Researcher: The target is a MarR family DNA-binding transcriptional regulator from Actinomycetes: MKAPAPTRTAPAQGWCALSLLHGRIEARIERALQTAYDLSVREFSLLDVLSKQHDGEGGHLQMKQVADAVVLSQSATTRLVTRLEERGLLSRYLCPTDRRGIYTNVSDAGLELLETARPVHDAALSEALDEAGREPHLSPLVEAVRALGAG

The starting design is a 90-residue minibinder: GRRLVSERRIDEEYRVRIYEVGGGYLVIIEYEDPWNSLRAPMNAEELRELLRLLDAIEEGRRDVDDGMYEAKELALRFEQAYIEALRARR

Computed backbone of the complex, before any changes:
Amino acid sequence: MKAPAPTRTAPAQGWCALSLLHGRIEARIERALQTAYDLSVREFSLLDVLSKQHDGEGGHLQMKQVADAVVLSQSATTRLVTRLEERGLLSRYLCPTDRRGIYTNVSDAGLELLETARPVHDAALSEALDEAGREPHLSPLVEAVRALGAG
Amino acid sequence: GRRLVSERRIDEEYRVRIYEVGGGYLVIIEYEDPWNSLRAPMNAEELRELLRLLDAIEEGRRDVDDGMYEAKELALRFEQAYIEALRARR
């Protein structure tokens, strides 16, 4: 069934499949998090990234570094951070030894929400991967995602 | 909407912008990079307290580093009070 001449290269076809898989996964997670916690998938990602900021060298993440880590624009990041701060899930802080820096951290309430929401997030992700894995054009990507997590 | 009513540059690296928003104010304190900034809603009395400190810094009555650290602490306190009041209305 060769319809009209192909309009895409093999990398472009792979990109379209990846975009579809990503979009389906995000939509599934978004519904689960919004329903259970009034939390977007991007807000979950911000909480997750910020919750780990002290795990490595260097300590504090500045907001530009957070935006880069979650692949958001400055305006989108600012909007999400503001909403999370208004919910008491994030708070700003100052550092006495770096007095010119202004930093953001996940509050105790934010950590509790993240801990509670993570199983819901992970279940939604797993269900989305199971569903996508039954479609031949997405199955190789699902296998790749699962293989990366097995290492 | 918000309306810019004042902008101050303190040292070469601090910018403090004050906006009028409804019946109150929004103050943004930025160090070097727009990403390294603090946003604090506040009322007129709180703003006057902040402005007294900023005036002292600009007039050389307070050290820039110490004074700006205190200004940021003050703004954080106002922001936290605003957030707590906002949540209490729910």
């Amino acid at each position: 069934m060769k319809a009209p001449a192909p309009t895409r290269t093999a990398p472009a076809q792979g990109w379209c499949a990846l975009s579809l898989l990503h979009g389906r996964i995000e939509a599934r997670i978004e519904r689960a998090l919004q329903t259970a916690y009034d939390l977007s998938v991007r807000e979950f990602s911000l909480l997750d990234v910020l919750s780990k900021q002290h795990d490595g060298e260097g300590g504090h993440l500045q907001m530009k570094q957070v935006a880069d880590a979650v692949v958001l624009s400055q305006s989108a990041t600012t909007r999400l951070v503001t909403r999370l701060e208004e919910r008491g899930l994030l708070s700003r802080y100052l550092c006495p030894t770096d007095r010119r820096g202004i930093y953001t951290n996940v509050s105790d309430a934010g950590l509790e929400l993240l801990e509670t929401a993570r199983p819901v997030h992970d279940a939604a992700l797993s269900e989305a991967l199971d569903e996508a894995g039954r479609e031949p054009h997405l199955s190789p990507l699902v296998e790749a995602v699962r293989a990366l997590g097995a290492g | 909407g918000r309306r810019l009513v004042s902008e101050r540059r303190i040292d070469e690296e601090y910018r403090v912008r004050i906006y009028e928003v409804g019946g109150g104010y929004l103050v943004i304190i930025e160090y070097e990079d727009p990403w390294n900034s603090l946003r604090a809603p506040m009322n007129a009395e709180e703003l006057r307290e902040l402005l007294r400190l900023l005036d002292a810094i600009e007039e050389g009555r307070r050290d820039v580093d110490d004074g700006m650290y205190e200004a940021k602490e003050l703004a954080l306190r106002f922001e936290q009070a605003y957030i707590e009041a906002l949540r209490a209305r729910r």

Where do they meet?

Modeller: The structures are computed, so every effect on binding is a prediction rather than a measurement. Acidic binder residues surround the target's loop arginines R99 and R100. The binder's second helix lies across target L94 and R92, reaching toward E85 and E86, while a binder loop meets target M63, Q74 and I102.

Researcher: In that helix, D65 forms a salt bridge with target R100, and binder R87 hydrogen-bonds to the backbone of target R87. What do D65->Y and R87->N do?

Modeller: Predicted affinity is about the same, so the starting design remains the current lead. Y65 rests against target R99 and R100, perhaps offsetting the lost salt bridge, while N87 makes only glancing contact.

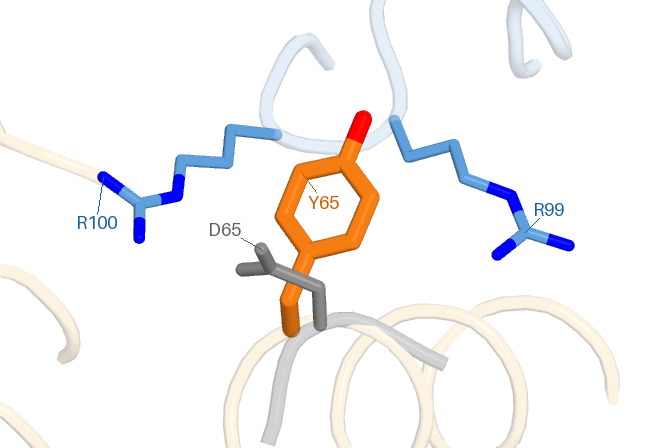
D65->Y beside target R99 and R100, with the old side chain gray, the new one orange and target residues blue. Each close-up shows one of several predicted models, with close polar atoms joined by dashes; the text counts only contacts that most of the models share.

Researcher: Helix residue E79 sits near the like charge of target E85, which I83 grazes. What about E79->Y with I83->E?

Modeller: Predicted binding hardly changes. Y79 removes the like-charge pairing but only brushes target E85, and E83 finds no lasting partner.

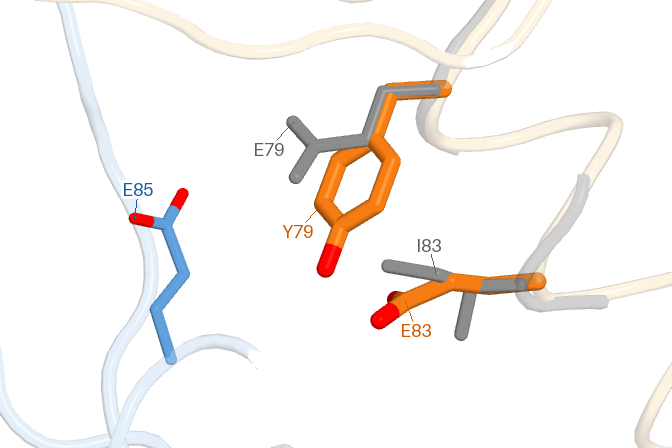
E79->Y and I83->E near target E85, with the old binder overlaid on the new pose.

Researcher: On the binder's strands, Y14 skims target R99 and R100, while Y31 lies against and hydrogen-bonds to R100. How do Y14->D and Y31->F fare?

Modeller: This mutant is a poorer predicted binder. F31 contacts target R100 and I102 without the hydrogen bond, and D14 disengages. Binder K72 also loses its hold on target I102 and the R99 backbone, which may contribute.

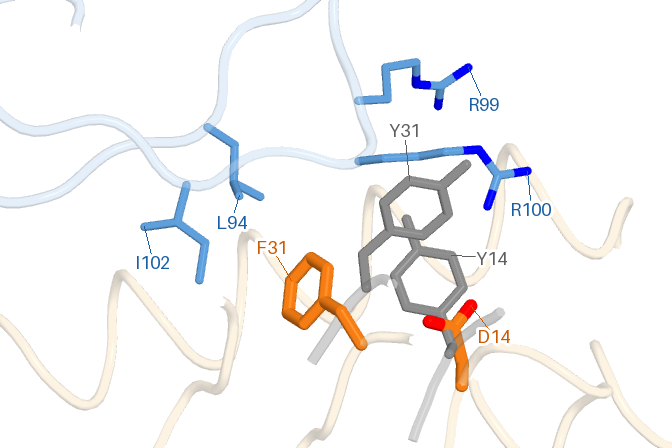
Y31->F and Y14->D with target L94, R99, R100 and I102.

Researcher: And Y31->F with L86->A, at a helix position just reaching target E86?

Modeller: Predicted affinity holds roughly steady. F31 stays against target R100, A86 loses contact, and binder W35 gains a hydrogen bond to target Q74. The Y31 hydroxyl looks dispensable, casting suspicion on Y14->D in the previous mutant.

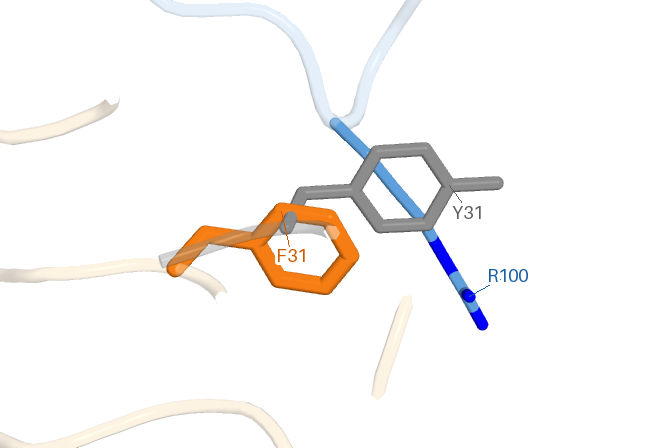
Y31->F beside target R100.

Researcher: Loop residue W35 leans on target M63 and Q74. What happens with W35->Q and Y14->D?

Modeller: Predicted affinity decreases. Q35 keeps both contacts and D14 forms a salt bridge with target R100, but binder Y31, N36 and K72 lose hydrogen bonds to that target loop. The added charge may disturb this network.

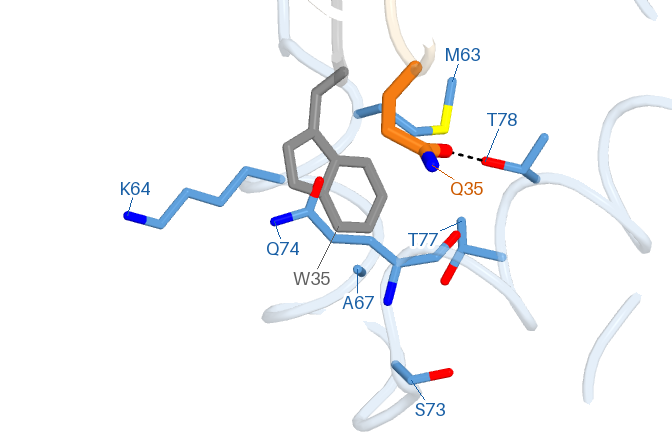
W35->Q among target M63, K64, A67 and Q74.

Researcher: Helix residue Y69 covers target L94 and R99. What about Y69->H, with I83->M near target E85?

Modeller: The mutant is predicted to bind more weakly. H69 keeps the same partners and M83 meets target E86, but binder L76 leaves target L94. A smaller, more polar ring may suit this hydrophobic patch less well.

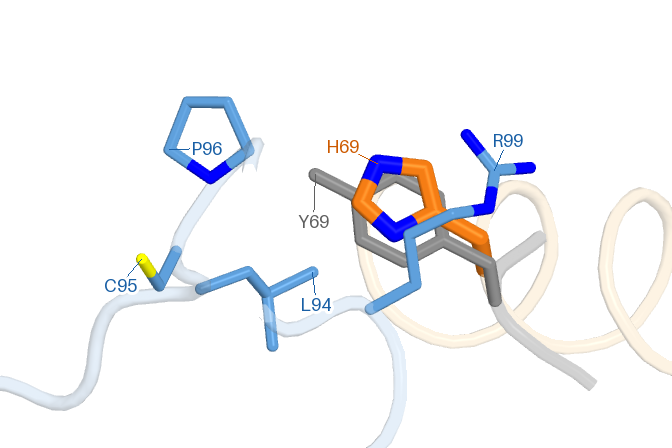
Y69->H with target L94, C95, P96 and R99.

Researcher: Strand residue S37 makes a backbone hydrogen bond to target R92. What of S37->E with Y14->D?

Modeller: It is a poorer predicted binder. E37 retains the bond, while D14 again pairs with target R100 and the same loop hydrogen bonds vanish. Y14->D is the likely culprit, though it never appears alone.

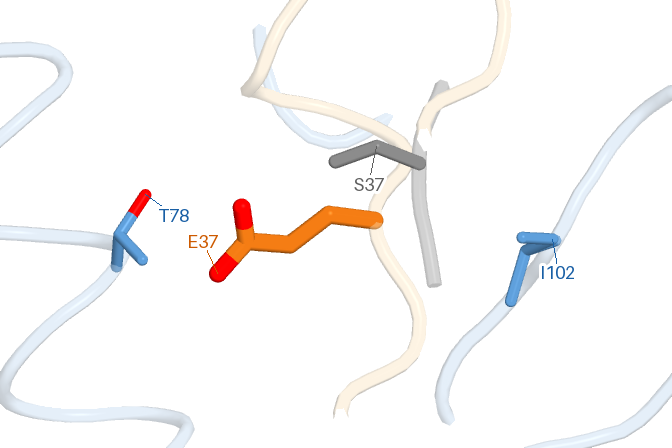
S37->E near target T78 and I102.

Researcher: Neighbouring L38 rests on target I102. How about L38->Q, with Y69->F over target L94 and R99?

Modeller: Predicted affinity decreases. Both residues keep their partners and F69 adds target C95, so the contacts don't explain it. Placing a polar amide against isoleucine is one possible cost.

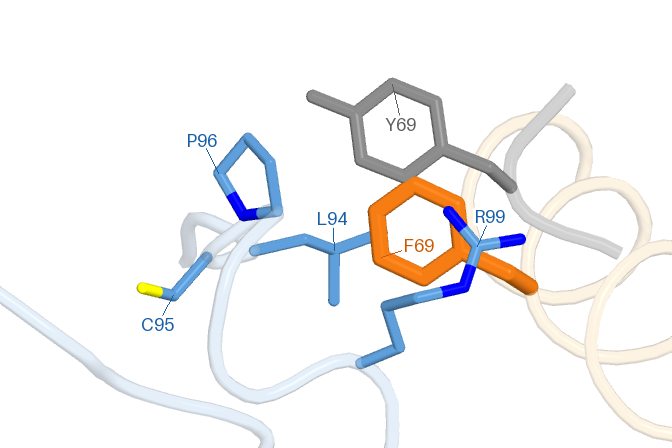
Y69->F with target L94, C95, P96 and R99.

Researcher: What if D65->M replaces the acid paired with target R100, alongside I83->H near target E85?

Modeller: The result is a comparable predicted binder. M65 lies along target R99 and R100, H83 grazes target E86, and binder Y31 loses its hydrogen bond. Packing again seems able to substitute for this salt bridge.

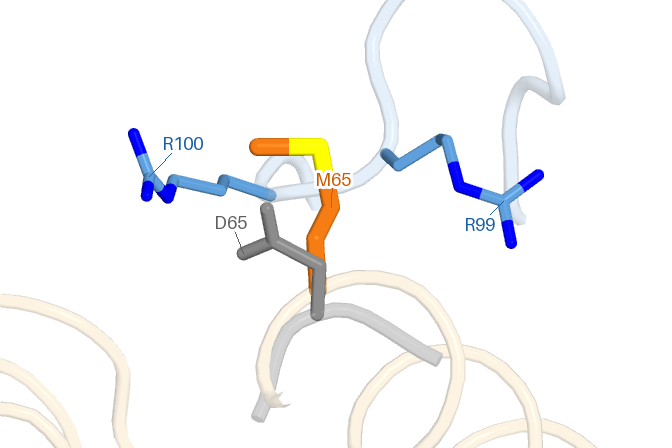
D65->M beside target R99 and R100.

Researcher: Y31 bonds to target R100, and binder R87 to the target R87 backbone. What do Y31->V and R87->H give?

Modeller: A better predicted binder, which becomes the current lead. V31 still touches target R100, and binder E13 now packs there too. H87 hydrogen-bonds to the target E86 backbone and rests against target R87. Histidine may suit that positive neighbour better than arginine does, but either mutation could be responsible.

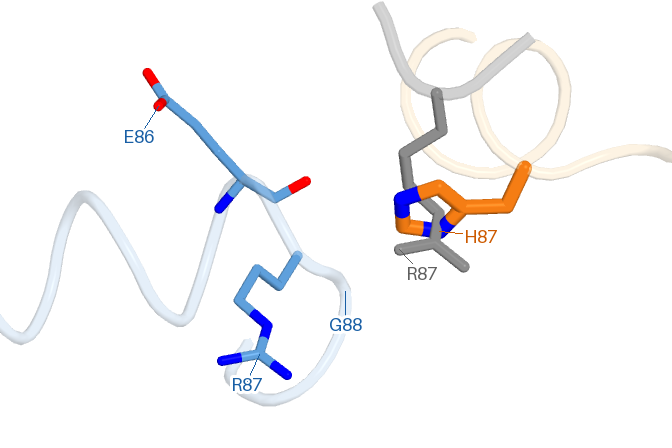
Binder R87->H with target E86, R87 and G88.

Researcher: Helix residue K72 touches target L94 and I102 and bonds to the R99 backbone, while E79 still faces target E85. What about K72->M and E79->Y?

Modeller: Predicted affinity increases, and both mutations join the current lead. M72 keeps the hydrophobic contacts without carrying a charge, and Y79 packs against and hydrogen-bonds to target E85. Binder Y14 and P34 gain hydrogen bonds to target R100 and Q74, respectively. Removing awkward charges may help, although the earlier mutant containing Y79 shows no gain.

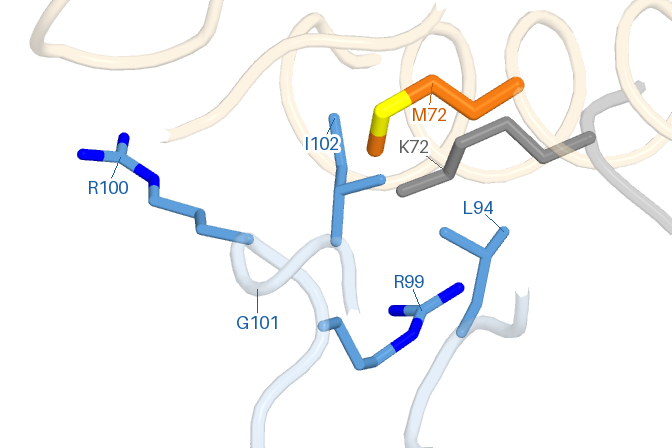
K72->M among target L94, R99, R100 and I102.

Researcher: Loop residue N36 hydrogen-bonds to the backbone of target R100 and I102, and helix residue E73 touches target L94. What follows from N36->P and E73->R?

Modeller: The mutant is predicted to bind far more weakly. R73 stays on target L94, but P36 contacts target M63 instead, and binder E32 loses a salt bridge with target R100. Proline cannot supply asparagine's hydrogen bonds and may reshape the loop.

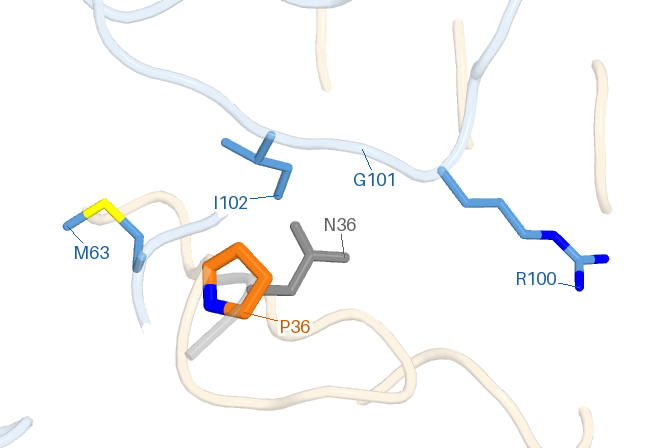
N36->P with target M63, R100, G101 and I102.

Researcher: Along the helix, L76 contacts target R92 and Y93, and Y82 contacts target E86. How do L76->A and Y82->M compare?

Modeller: Predicted affinity decreases sharply. Neither replacement keeps a stable contact, and binder H87 loses its bond to target E86. The helix probably needs bulk here to reach the target.

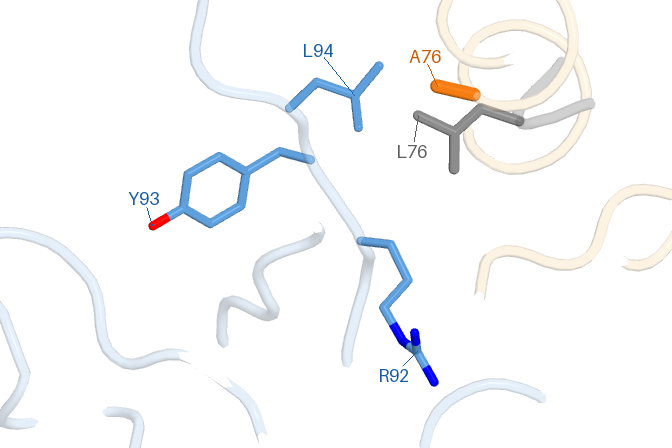
L76->A opposite target R92, Y93 and L94.

Researcher: W35 now spans target M63, K64, A67 and Q74, while I83 brushes target E85 and E86. What about W35->I and I83->L?

Modeller: This mutant is predicted to bind more tightly and becomes the current lead. I35 keeps those partners except A67, L83 settles against target E86, and binder Y79 gains contact with target R92. Leucine's shape may seat the helix better, though the two effects cannot be separated.

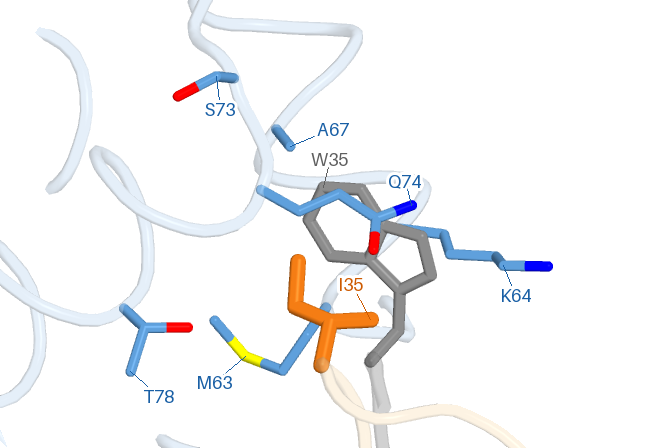
W35->I among target M63, K64, A67 and Q74.

Researcher: Strand residue E13 packs and forms a salt bridge with target R100. What does E13->A do, with L83->V at the target E86 contact?

Modeller: They make a far poorer predicted binder. A13 scarcely reaches target R100, V83 leaves target E86, and binder Y79 and L86 lose packing too. Both the missing charge and the shorter reach plausibly matter.

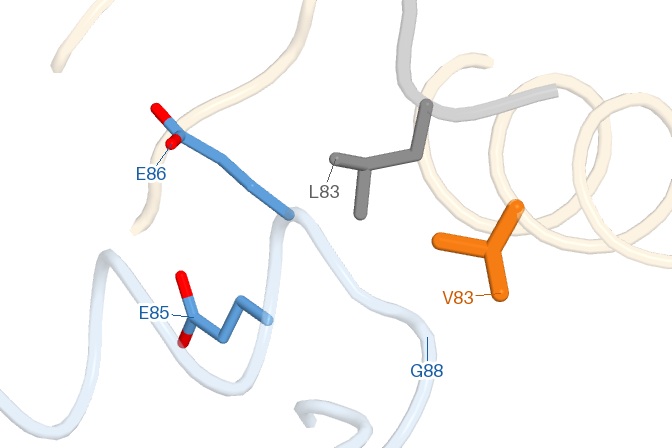
L83->V near target E85, E86 and G88.

Researcher: V31 touches target R100, and helix residue Q80 skims target R92. And V31->I with Q80->N?

Modeller: Predicted affinity is essentially unchanged, so the current lead stays. I31 adds target I102 and N80 disengages. Binder E13 loses packing and Y14 its hydrogen bond at target R100, perhaps cancelling any benefit.

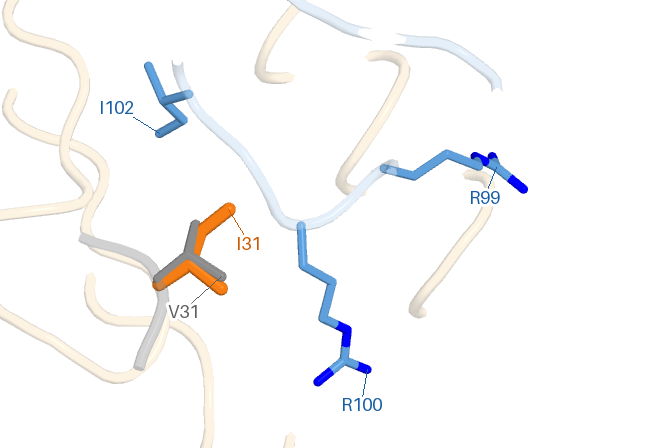
V31->I with target R99, R100 and I102.

Researcher: N36 bonds to the target loop's backbone, and L86 now rests on target E86. What about N36->Q and L86->F?

Modeller: The mutant is predicted to bind much more weakly. Both replacements keep their contacts, but binder E32 loses its salt bridge and I35 leaves target M63 and K64. Glutamine's extra length may displace the binder loop, though F86 could contribute.

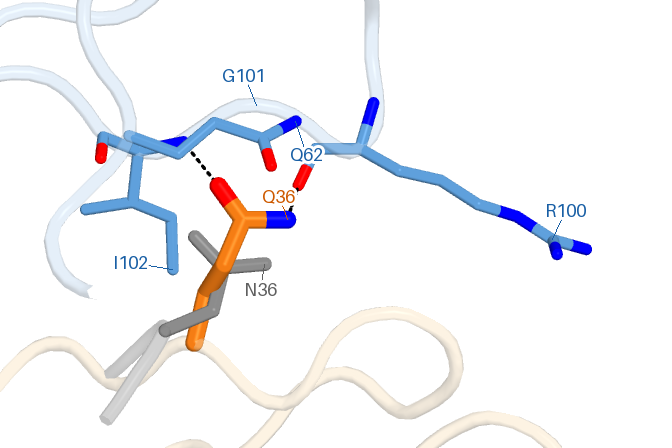
N36->Q with target Q62, R100, G101 and I102.

Researcher: Which design is best overall?

Modeller: The one carrying Y31->V, W35->I, K72->M, E79->Y, I83->L and R87->H, a far better predicted binder than the start, with a confidently modelled interface: GRRLVSERRIDEEYRVRIYEVGGGYLVIIEVEDPINSLRAPMNAEELRELLRLLDAIEEGRRDVDDGMYEAMELALRFYQAYLEALHARR

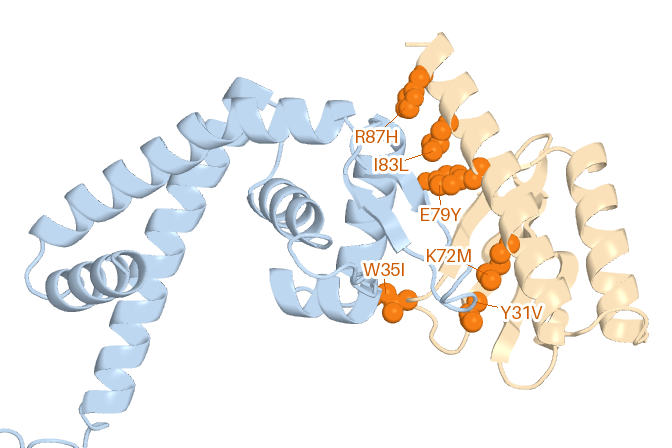
The final complex, with the target pale blue, the binder pale orange and mutated side chains as orange spheres.

Researcher: What does this target want from a binder?

Modeller: The mutations come in pairs, so individual preferences are inferred. Around target R99 and R100, the predictions favor binder acids E13, E32 and D66, supported by Y14 and a compact hydrophobic residue at 31, while position 65 tolerates packing in place of charge. In the binder loop, they favor isoleucine at 35 and asparagine at 36 to bond with the target backbone.

Over target L94 and I102, they favor the hydrophobic surfaces of binder L38, Y69, M72 and L76. Near target E85 and E86, they favor packing from binder Y79 and L83, with hydrogen bonds from Y79 and H87. They disfavor aspartate at 14, proline or glutamine at 36, shortened side chains at 13, 76 or 83, and more polar residues on the hydrophobic patch.